# A nanobody at the surface of L-dopachrome isomerase

The target was L-dopachrome isomerase from Cyanophyceae.

Target sequence: MPLIKLQTPLKPEPAAVEALLKSLSAALAKQVGKLEAYVMTAFEGGIPMTFAGSGDPCCYVEIKIDTPTA

Starting nanobody, numbered sequentially along the chain: QVQLQESGGGLVQAGGSLTLSCAVSGLTSVLLVVGWFRQAPGKEREFVAAIAWFFGNTYYTDSVKGRFTISRDNAKNTVFLQMNSLKPEDTAVYYCAAVTVRKGIRVGDKRSYNYWGQGTQVTVSS

Co-folded model of the target and the binder:
């Protein structure tokens, strides 16, 4: 089951998060050739993060594709 | 294929203003960040400004804060850089760049950006 998860120290408005997650869901379904009914998206905001030891604004995007049975 | 087209560059006197535009087309993925970088002769490409597409957060390098404003068109995939109070040290080729879905994004780091425009020359005369 395909999953895209975004984590960020930013604390955006809920409506902006919803718009992003819906766009990611549609794009992921299209990109991996799966029905959107099998796609999951998740957001976790307002968390402390660093990247390369820096506290600059950053985000992490995890993309997980279901393992084929064959 | 994702394409970025800059426009609005040119020659301007010190203290003047210019607006750069960046049109993003050919998107096959979600647009997360659009930014502007610049490269002066003999220098490395440096971060100028960026906007988080969905969240609206803006980011600026210190030397342009209060003078430059990044914004986007709500109806189109277009980003603007309003440059006011221009100085000769702002003279550079300005590049639009975009981040689509990828692992690890640092807004001010050119290595986070997947796509780049061809650049537009801004020249500020004394």
């Amino acid at each position: 089951m395909p999953l895209i998860k975004l984590q960020t120290p930013l604390k955006p408005e809920p409506a902006a998060v919803e718009a992003l997650l819906k766009s990611l869901s549609a794009a992921l379904a299209k990109q991996v050739g799966k029905l959107e009914a099998y796609v999951m998206t998740a957001f976790e905001g307002g968390i402390p993060m660093t990247f390369a030891g820096s506290g600059d604004p950053c985000c992490y995007v995890e993309i997980k594709i279901d393992t084929p049975t064959a | 294929q994702v394409q970025l087209q800059e426009s609005g560059g040119g020659l301007v006197q010190a203290g003047g203003s210019l607006t750069l535009s960046c049109a993003v087309s050919g998107l096959t993925s979600v647009l997360l960040v659009v930014g502007w970088f610049r490269q002066a002769p003999g220098k490395e490409r440096e971060f100028v400004a960026a906007i988080a597409w969905f969240f609206g957060n803006t980011y600026y390098t210190d030397s342009v804060k209060g003078r430059f404003t990044i914004s986007r068109d709500n109806a189109k995939n277009t980003v603007f850089l309003q440059m006011n109070s221009l100085k000769p040290e702002d003279t550079a080729v300005y590049y639009c760049a975009a981040v689509t879905v990828r692992k690890g994004i640092r807004v001010g780091d050119k290595r986070s950006y997947n796509y780049w425009g061809q650049g537009t020359q801004v020249t500020v005369s004394s």

Nothing was measured in a laboratory: every structure and every outcome here is a computed prediction.

## The CDR1 and CDR2 loops

What N57F produced was essentially unaltered predicted binding. In the binder's CDR2, asparagine had rested against target L10, and the larger phenylalanine extended along the same loop to K11 and P12. The wider contact brought no evident benefit, and the starting sequence remained the working design.

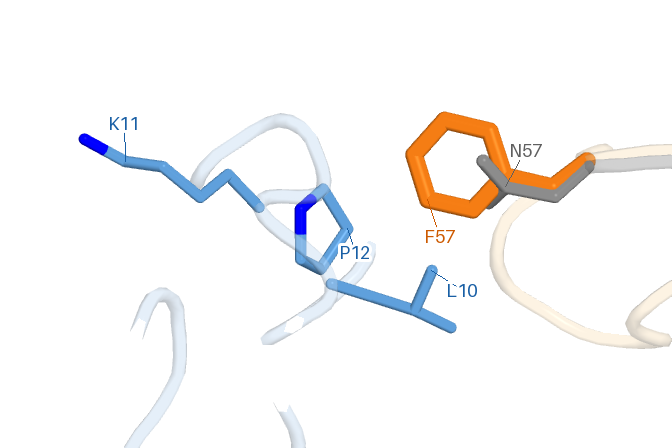
N57F beside target L10, K11 and P12, with the old side chain gray, the new one orange and target residues blue. Dashes in these pictures mark polar contacts in a single prediction; the text follows the consensus of the predictions, so the two can differ.

For L32W, the direction of predicted binding was downward. This CDR1 leucine had only grazed target L20, and with tryptophan the nanobody could not be placed reliably. The bulky ring may have disturbed the loop or crowded the interface.

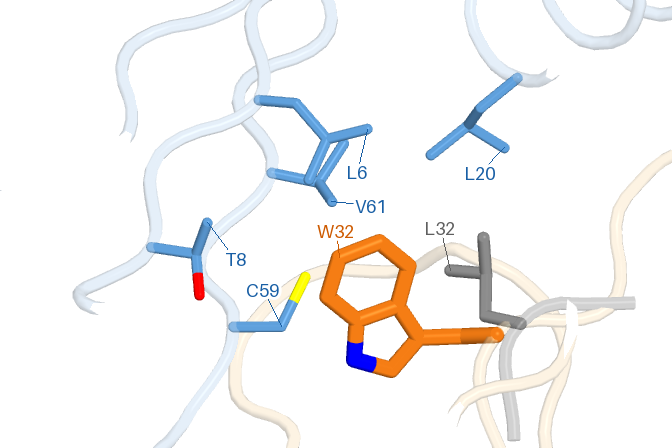
L32W with target L6, T8, L20, C59 and V61.

## CDR3 and its neighbors along the target strand

Against the working design, the G108L mutant won on predicted affinity. The CDR3 glycine had made no lasting contact, whereas leucine lay against target loop residues D56 and P57, plausibly covering the nonpolar proline ring. Elsewhere, binder K103 gained a backbone hydrogen bond with target V61, binder S29 a backbone hydrogen bond to target S23, and binder L32 a contact with target L6, while binder V30 left S23. The swap was carried forward.

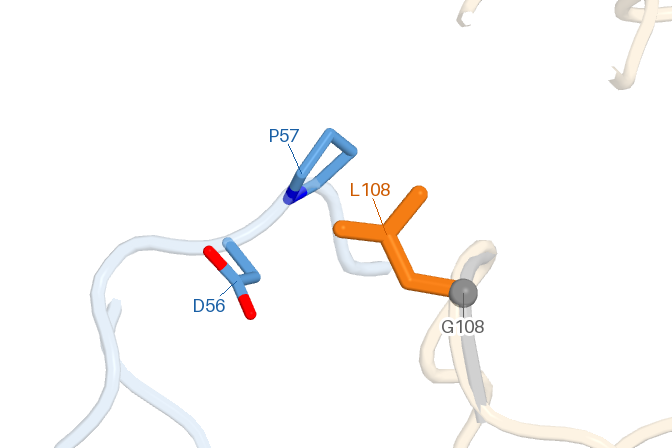
G108L with target D56 and P57.

Looking at V30N/R106N, the computed verdict was unfavorable. In CDR1, valine had sat against L24 of the target helix, but asparagine merely brushed L24 and A27. In CDR3, N106 kept the arginine's contact with target F51 and added a hydrogen bond to D56. Losing nonpolar contact with the helix may have outweighed that bond, although the swaps were not separated.

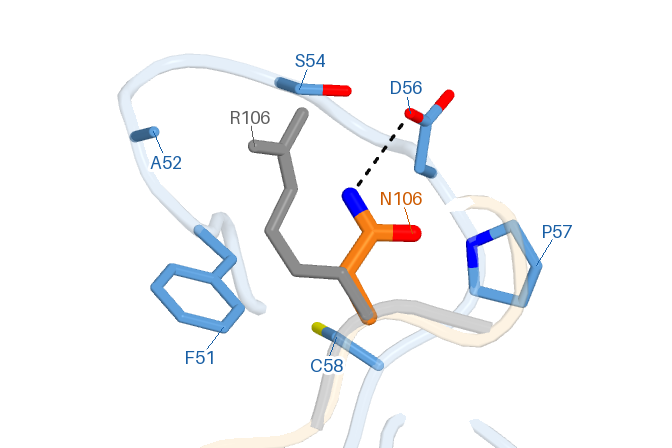
R106N with target F51, D56 and neighboring residues.

K103F produced weaker predicted binding. The binder's backbone still bonded to target V61, but phenylalanine lost the contact that lysine had made with target Y60. A long, flexible side chain apparently lay along that tyrosine more readily than a rigid ring did.

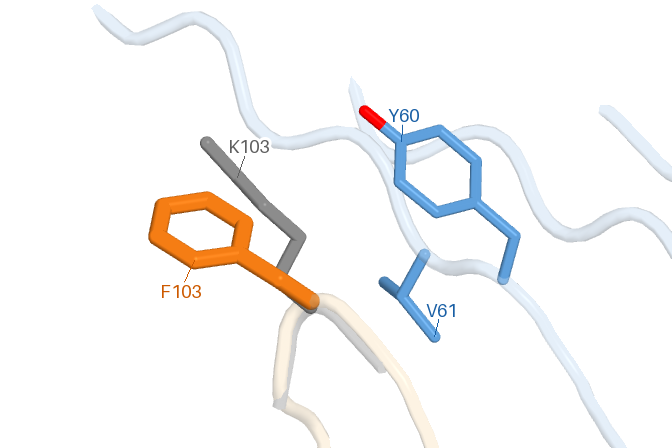
K103F with target Y60 and V61.

With I105V/R106F, predicted binding moved downward. Binder V105 preserved both the backbone hydrogen bond and the packing with target C59, and F106 touched target C58 as well as F51. Binder L32 lost its contact with target L6. These modest differences did not clearly explain the decline or assign it to either swap.

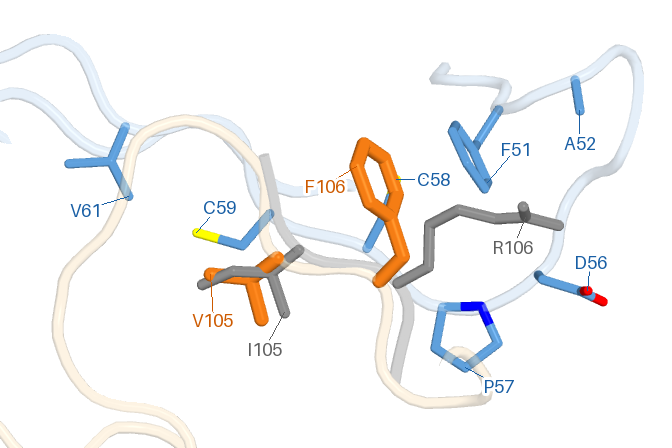
I105V/R106F with target F51, C58, C59 and nearby residues.

Against the working design, L32F/I105F lost heavily on predicted affinity. The binder's leucine had touched target L6, and its isoleucine had been paired with target C59. With rings at both positions, no dependable arrangement of the complex emerged. Crowding was a plausible cause, consistent with L32W, but either swap could have been responsible.

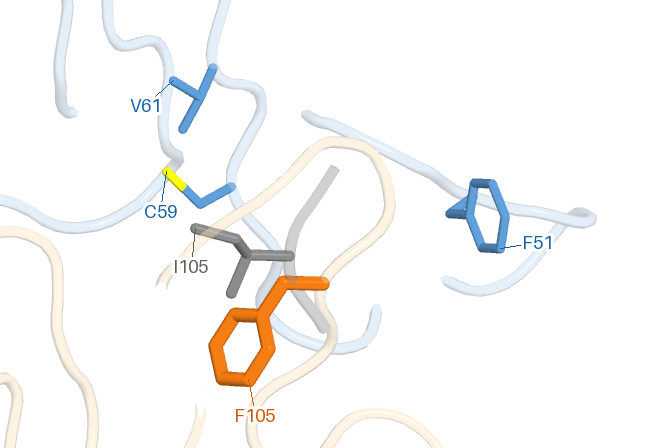
I105F with target F51, C59 and V61.

For R106S, the computed verdict was neutral. Serine still touched target F51, and binder V101 picked up a contact with target V61. The arginine's length and charge therefore seemed dispensable in this setting, although the working design retained it for the time being.

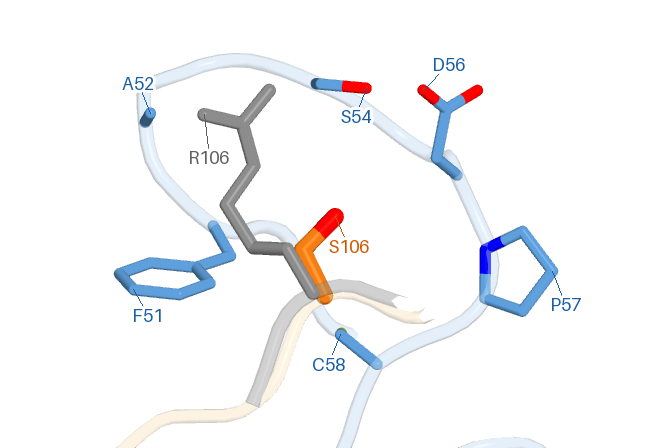
R106S with target F51, D56 and surrounding residues.

What Y59E/G104E produced was weaker modelled binding. In CDR2, glutamate maintained the tyrosine's contact with target P57. In CDR3, where glycine had scarcely reached target F51 and C59, glutamate lay against F51 and Y60. Contact had grown, but placing negative charges against these largely nonpolar rings may have cost more in lost hydration than it returned.

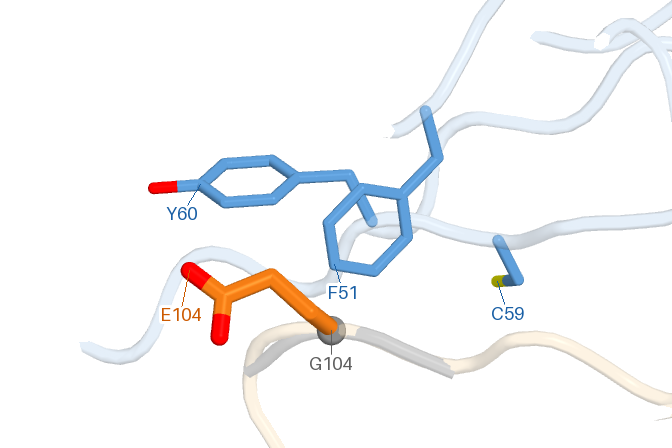
G104E with target F51, C59 and Y60.

For N57F/K103R, the direction of predicted binding was upward. Binder F57 again spanned target L10, K11 and P12. R103 kept the lysine's packing on target Y60 and its backbone bond with V61, and added a hydrogen bond to Y60. Binder V30 regained target S23, while the contacts that binder S29 and L32 had acquired disappeared. Since N57F alone had been neutral in the starting sequence, arginine was the likelier contributor, though a joint effect remained possible. Both swaps entered the working design.

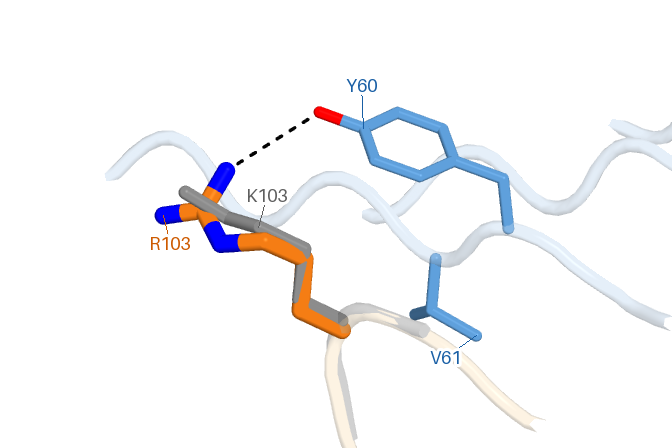
K103R with target Y60 and V61.

## The hydrophobic patch and the aromatic residues F51 and Y60

The F55S mutant fell far below the working design on predicted affinity. This CDR2 phenylalanine had nestled among target P12, A16, V17, L20 and F43, a hydrophobic patch where loop, helix and strand met. With small, polar serine, the nanobody had no well-defined placement. As a lone swap, this was strong evidence that the ring anchored the modelled complex.

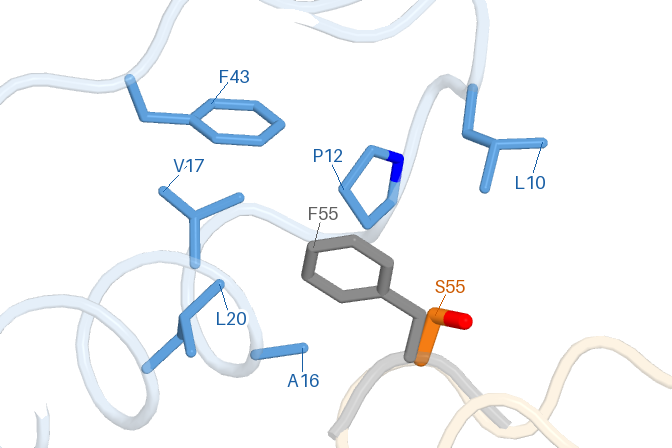
F55S laid onto the earlier design's pose, with target P12, A16, V17, L20 and F43.

Looking at R102I/G104V, the computed verdict was strongly unfavorable. Binder R102 had only skimmed target V61, whereas isoleucine touched L24 on the helix, and binder V104 rested against target F51. These added contacts did not account for the loss. Two side chains branched close to the backbone might have strained CDR3.

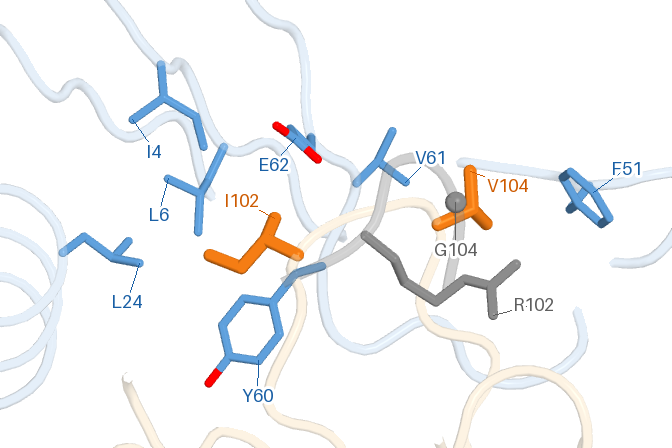
R102I/G104V with target L24, F51, Y60 and V61.

F55W/R103E produced much weaker predicted binding. Tryptophan stayed in the target's hydrophobic patch, reaching T8 and L10 but losing V17, and contacts along the helix were rearranged. Binder E103 kept its packing on target Y60 and its backbone bond with V61, yet lacked the arginine's hydrogen bond to Y60. An oversized anchor, the reversed charge or both could have been at fault.

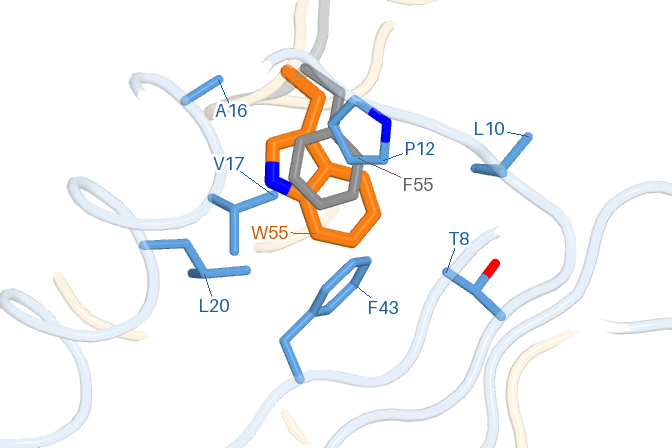
F55W with target T8, L10, P12, V17, L20 and F43.

With F55R/I105F, predicted binding turned sharply downward. One swap put a charge where the binder had met the hydrophobic patch, and the other put a ring where isoleucine had lain against target C59. No convincing complex was obtained. Both changes looked chemically costly, but their shares could not be separated.

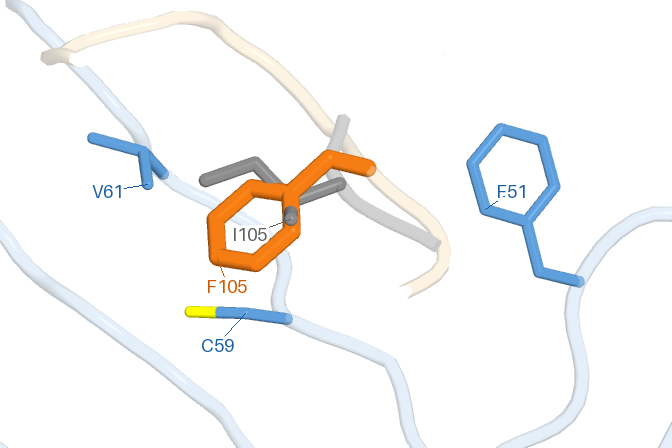
I105F with target F51, C59 and V61.

Against the working design, Y59V/R103W lost on predicted affinity. The shorter valine no longer reached target P57. Tryptophan retained the backbone bond with target V61 but gave up Y60, as phenylalanine had at this position. Binder F57 also shifted from target K11 and P12 toward P57, and binder L108 left target D56, suggesting that the disturbance spread beyond the swapped residues.

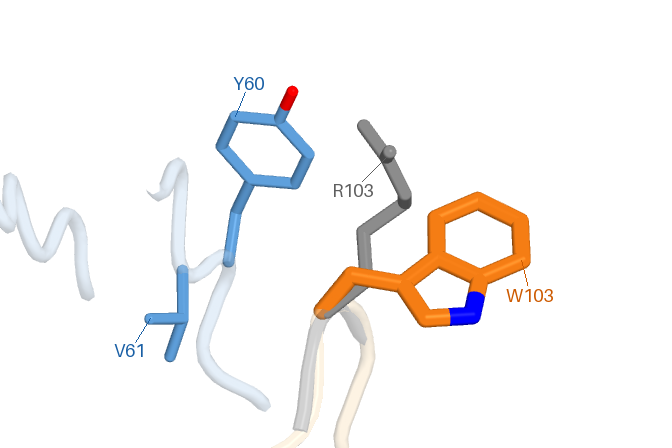
R103W with target Y60 and V61.

For Y59K/G104W, the computed verdict was unfavorable. Binder K59 still touched target P57, and W104 lay against target F51 without engaging Y60. Binder L108 lost its contact with P57. The large tryptophan may have displaced CDR3, though removal of the tyrosine could equally have mattered.

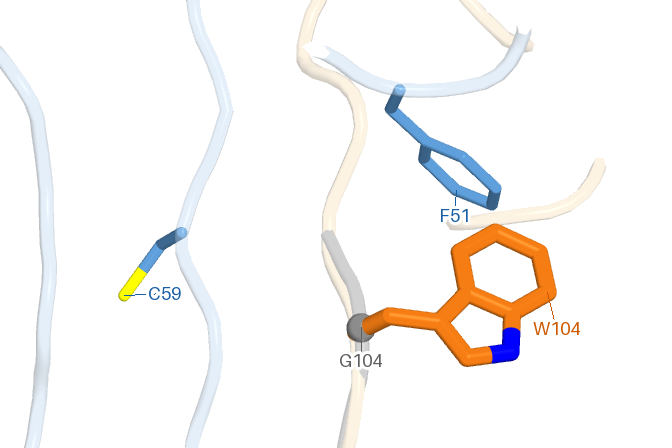
G104W with target F51 and C59.

What G104F/R106S produced was tighter predicted binding. In place of a glycine that hardly met the target, binder F104 lay against both F51 and Y60, while S106 kept the contact with F51. R106S alone had been neutral in an earlier working design, which pointed toward the phenylalanine without ruling out cooperation. Glutamate had reached the same pair, so the advantage plausibly came from offering two aromatic residues an uncharged ring. Both swaps were carried forward.

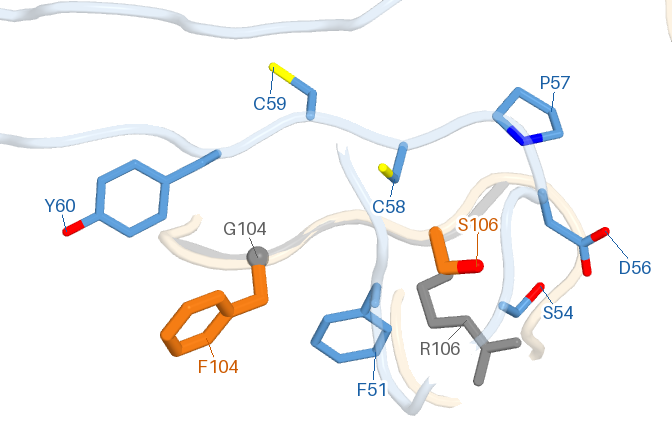
G104F/R106S with target F51, Y60 and neighboring residues.

## The CDR2 face and its CDR3 partners

For Y59M/R102G, predicted binding went steeply downward. The binder's tyrosine had covered target P57, and its arginine had made only glancing contact with target V61. The mutant settled into no reliable position. Glycine may have loosened CDR3, or methionine may have substituted poorly for the ring; the contacts could not say which.

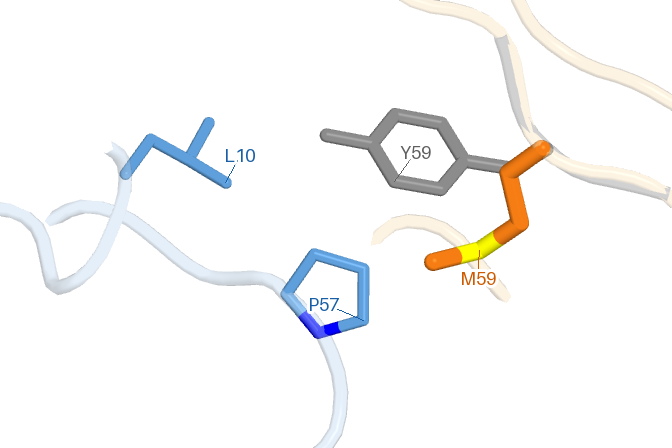
Y59M laid onto the earlier design's pose, with target L10 and P57.

Against the working design, F55V/F104I lost by a wide margin on predicted affinity. The swaps removed the binder's rings from the hydrophobic patch and from target F51 and Y60, and the placement became uncertain. Both replacements were nonpolar, suggesting that size and shape also mattered at one or both sites.

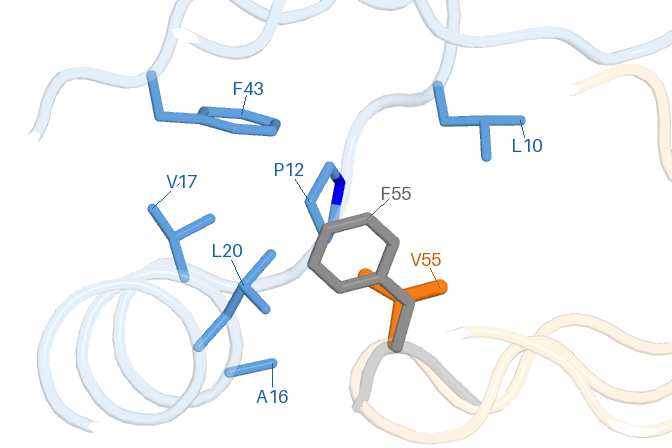
F55V laid onto the earlier design's pose, with target P12, A16, V17, L20 and F43.

## The assembled interface

The best design overall carried N57F/K103R/G104F/R106S/G108L. Its predicted binding was far better than that of the starting nanobody, although the modelled interface was only moderately certain.

Final sequence: QVQLQESGGGLVQAGGSLTLSCAVSGLTSVLLVVGWFRQAPGKEREFVAAIAWFFGFTYYTDSVKGRFTISRDNAKNTVFLQMNSLKPEDTAVYYCAAVTVRRFISVLDKRSYNYWGQGTQVTVSS

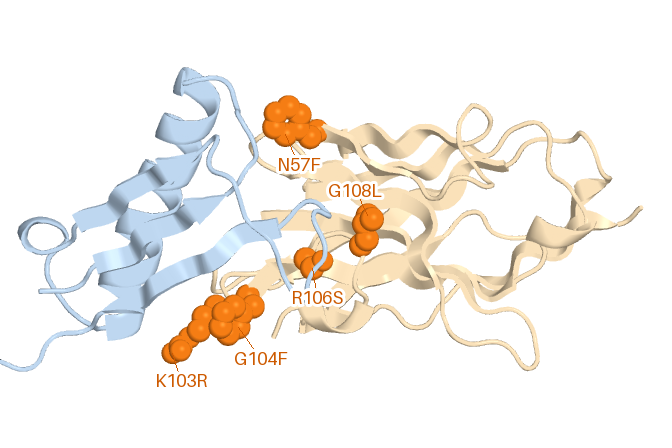
The whole final complex, with the target pale blue, the binder pale orange and side chains that differ from the start as orange spheres.

The predictions favored a binder that covered two regions of the target. On the helical side, binder F55 filled the patch formed by target P12, A16, V17, L20 and F43. Binder V30 and F54 added nonpolar cover along the helix, and binder F57 followed the target's loop from L10 to P12, though it brought no gain alone.

Along the strand, binder residues 103, 105 and 107 made backbone hydrogen bonds with target V61, C59 and P57, respectively. The favored side chains were a long, positively charged arginine at 103 beside target Y60, phenylalanine at 104 against target F51 and Y60, isoleucine at 105 on target C59, and leucine at 108 near target D56. Serine sufficed at 106.

The predictions argued against replacing binder F55 and against aromatic rings at binder positions 32 and 103. They also favored keeping binder V30, Y59, R102 and I105, although that evidence came only from paired swaps. Extra contacts did not by themselves improve predicted binding: the gains came with side chains that appeared to match the shape and chemistry of the target surface while leaving the backbone pairing intact.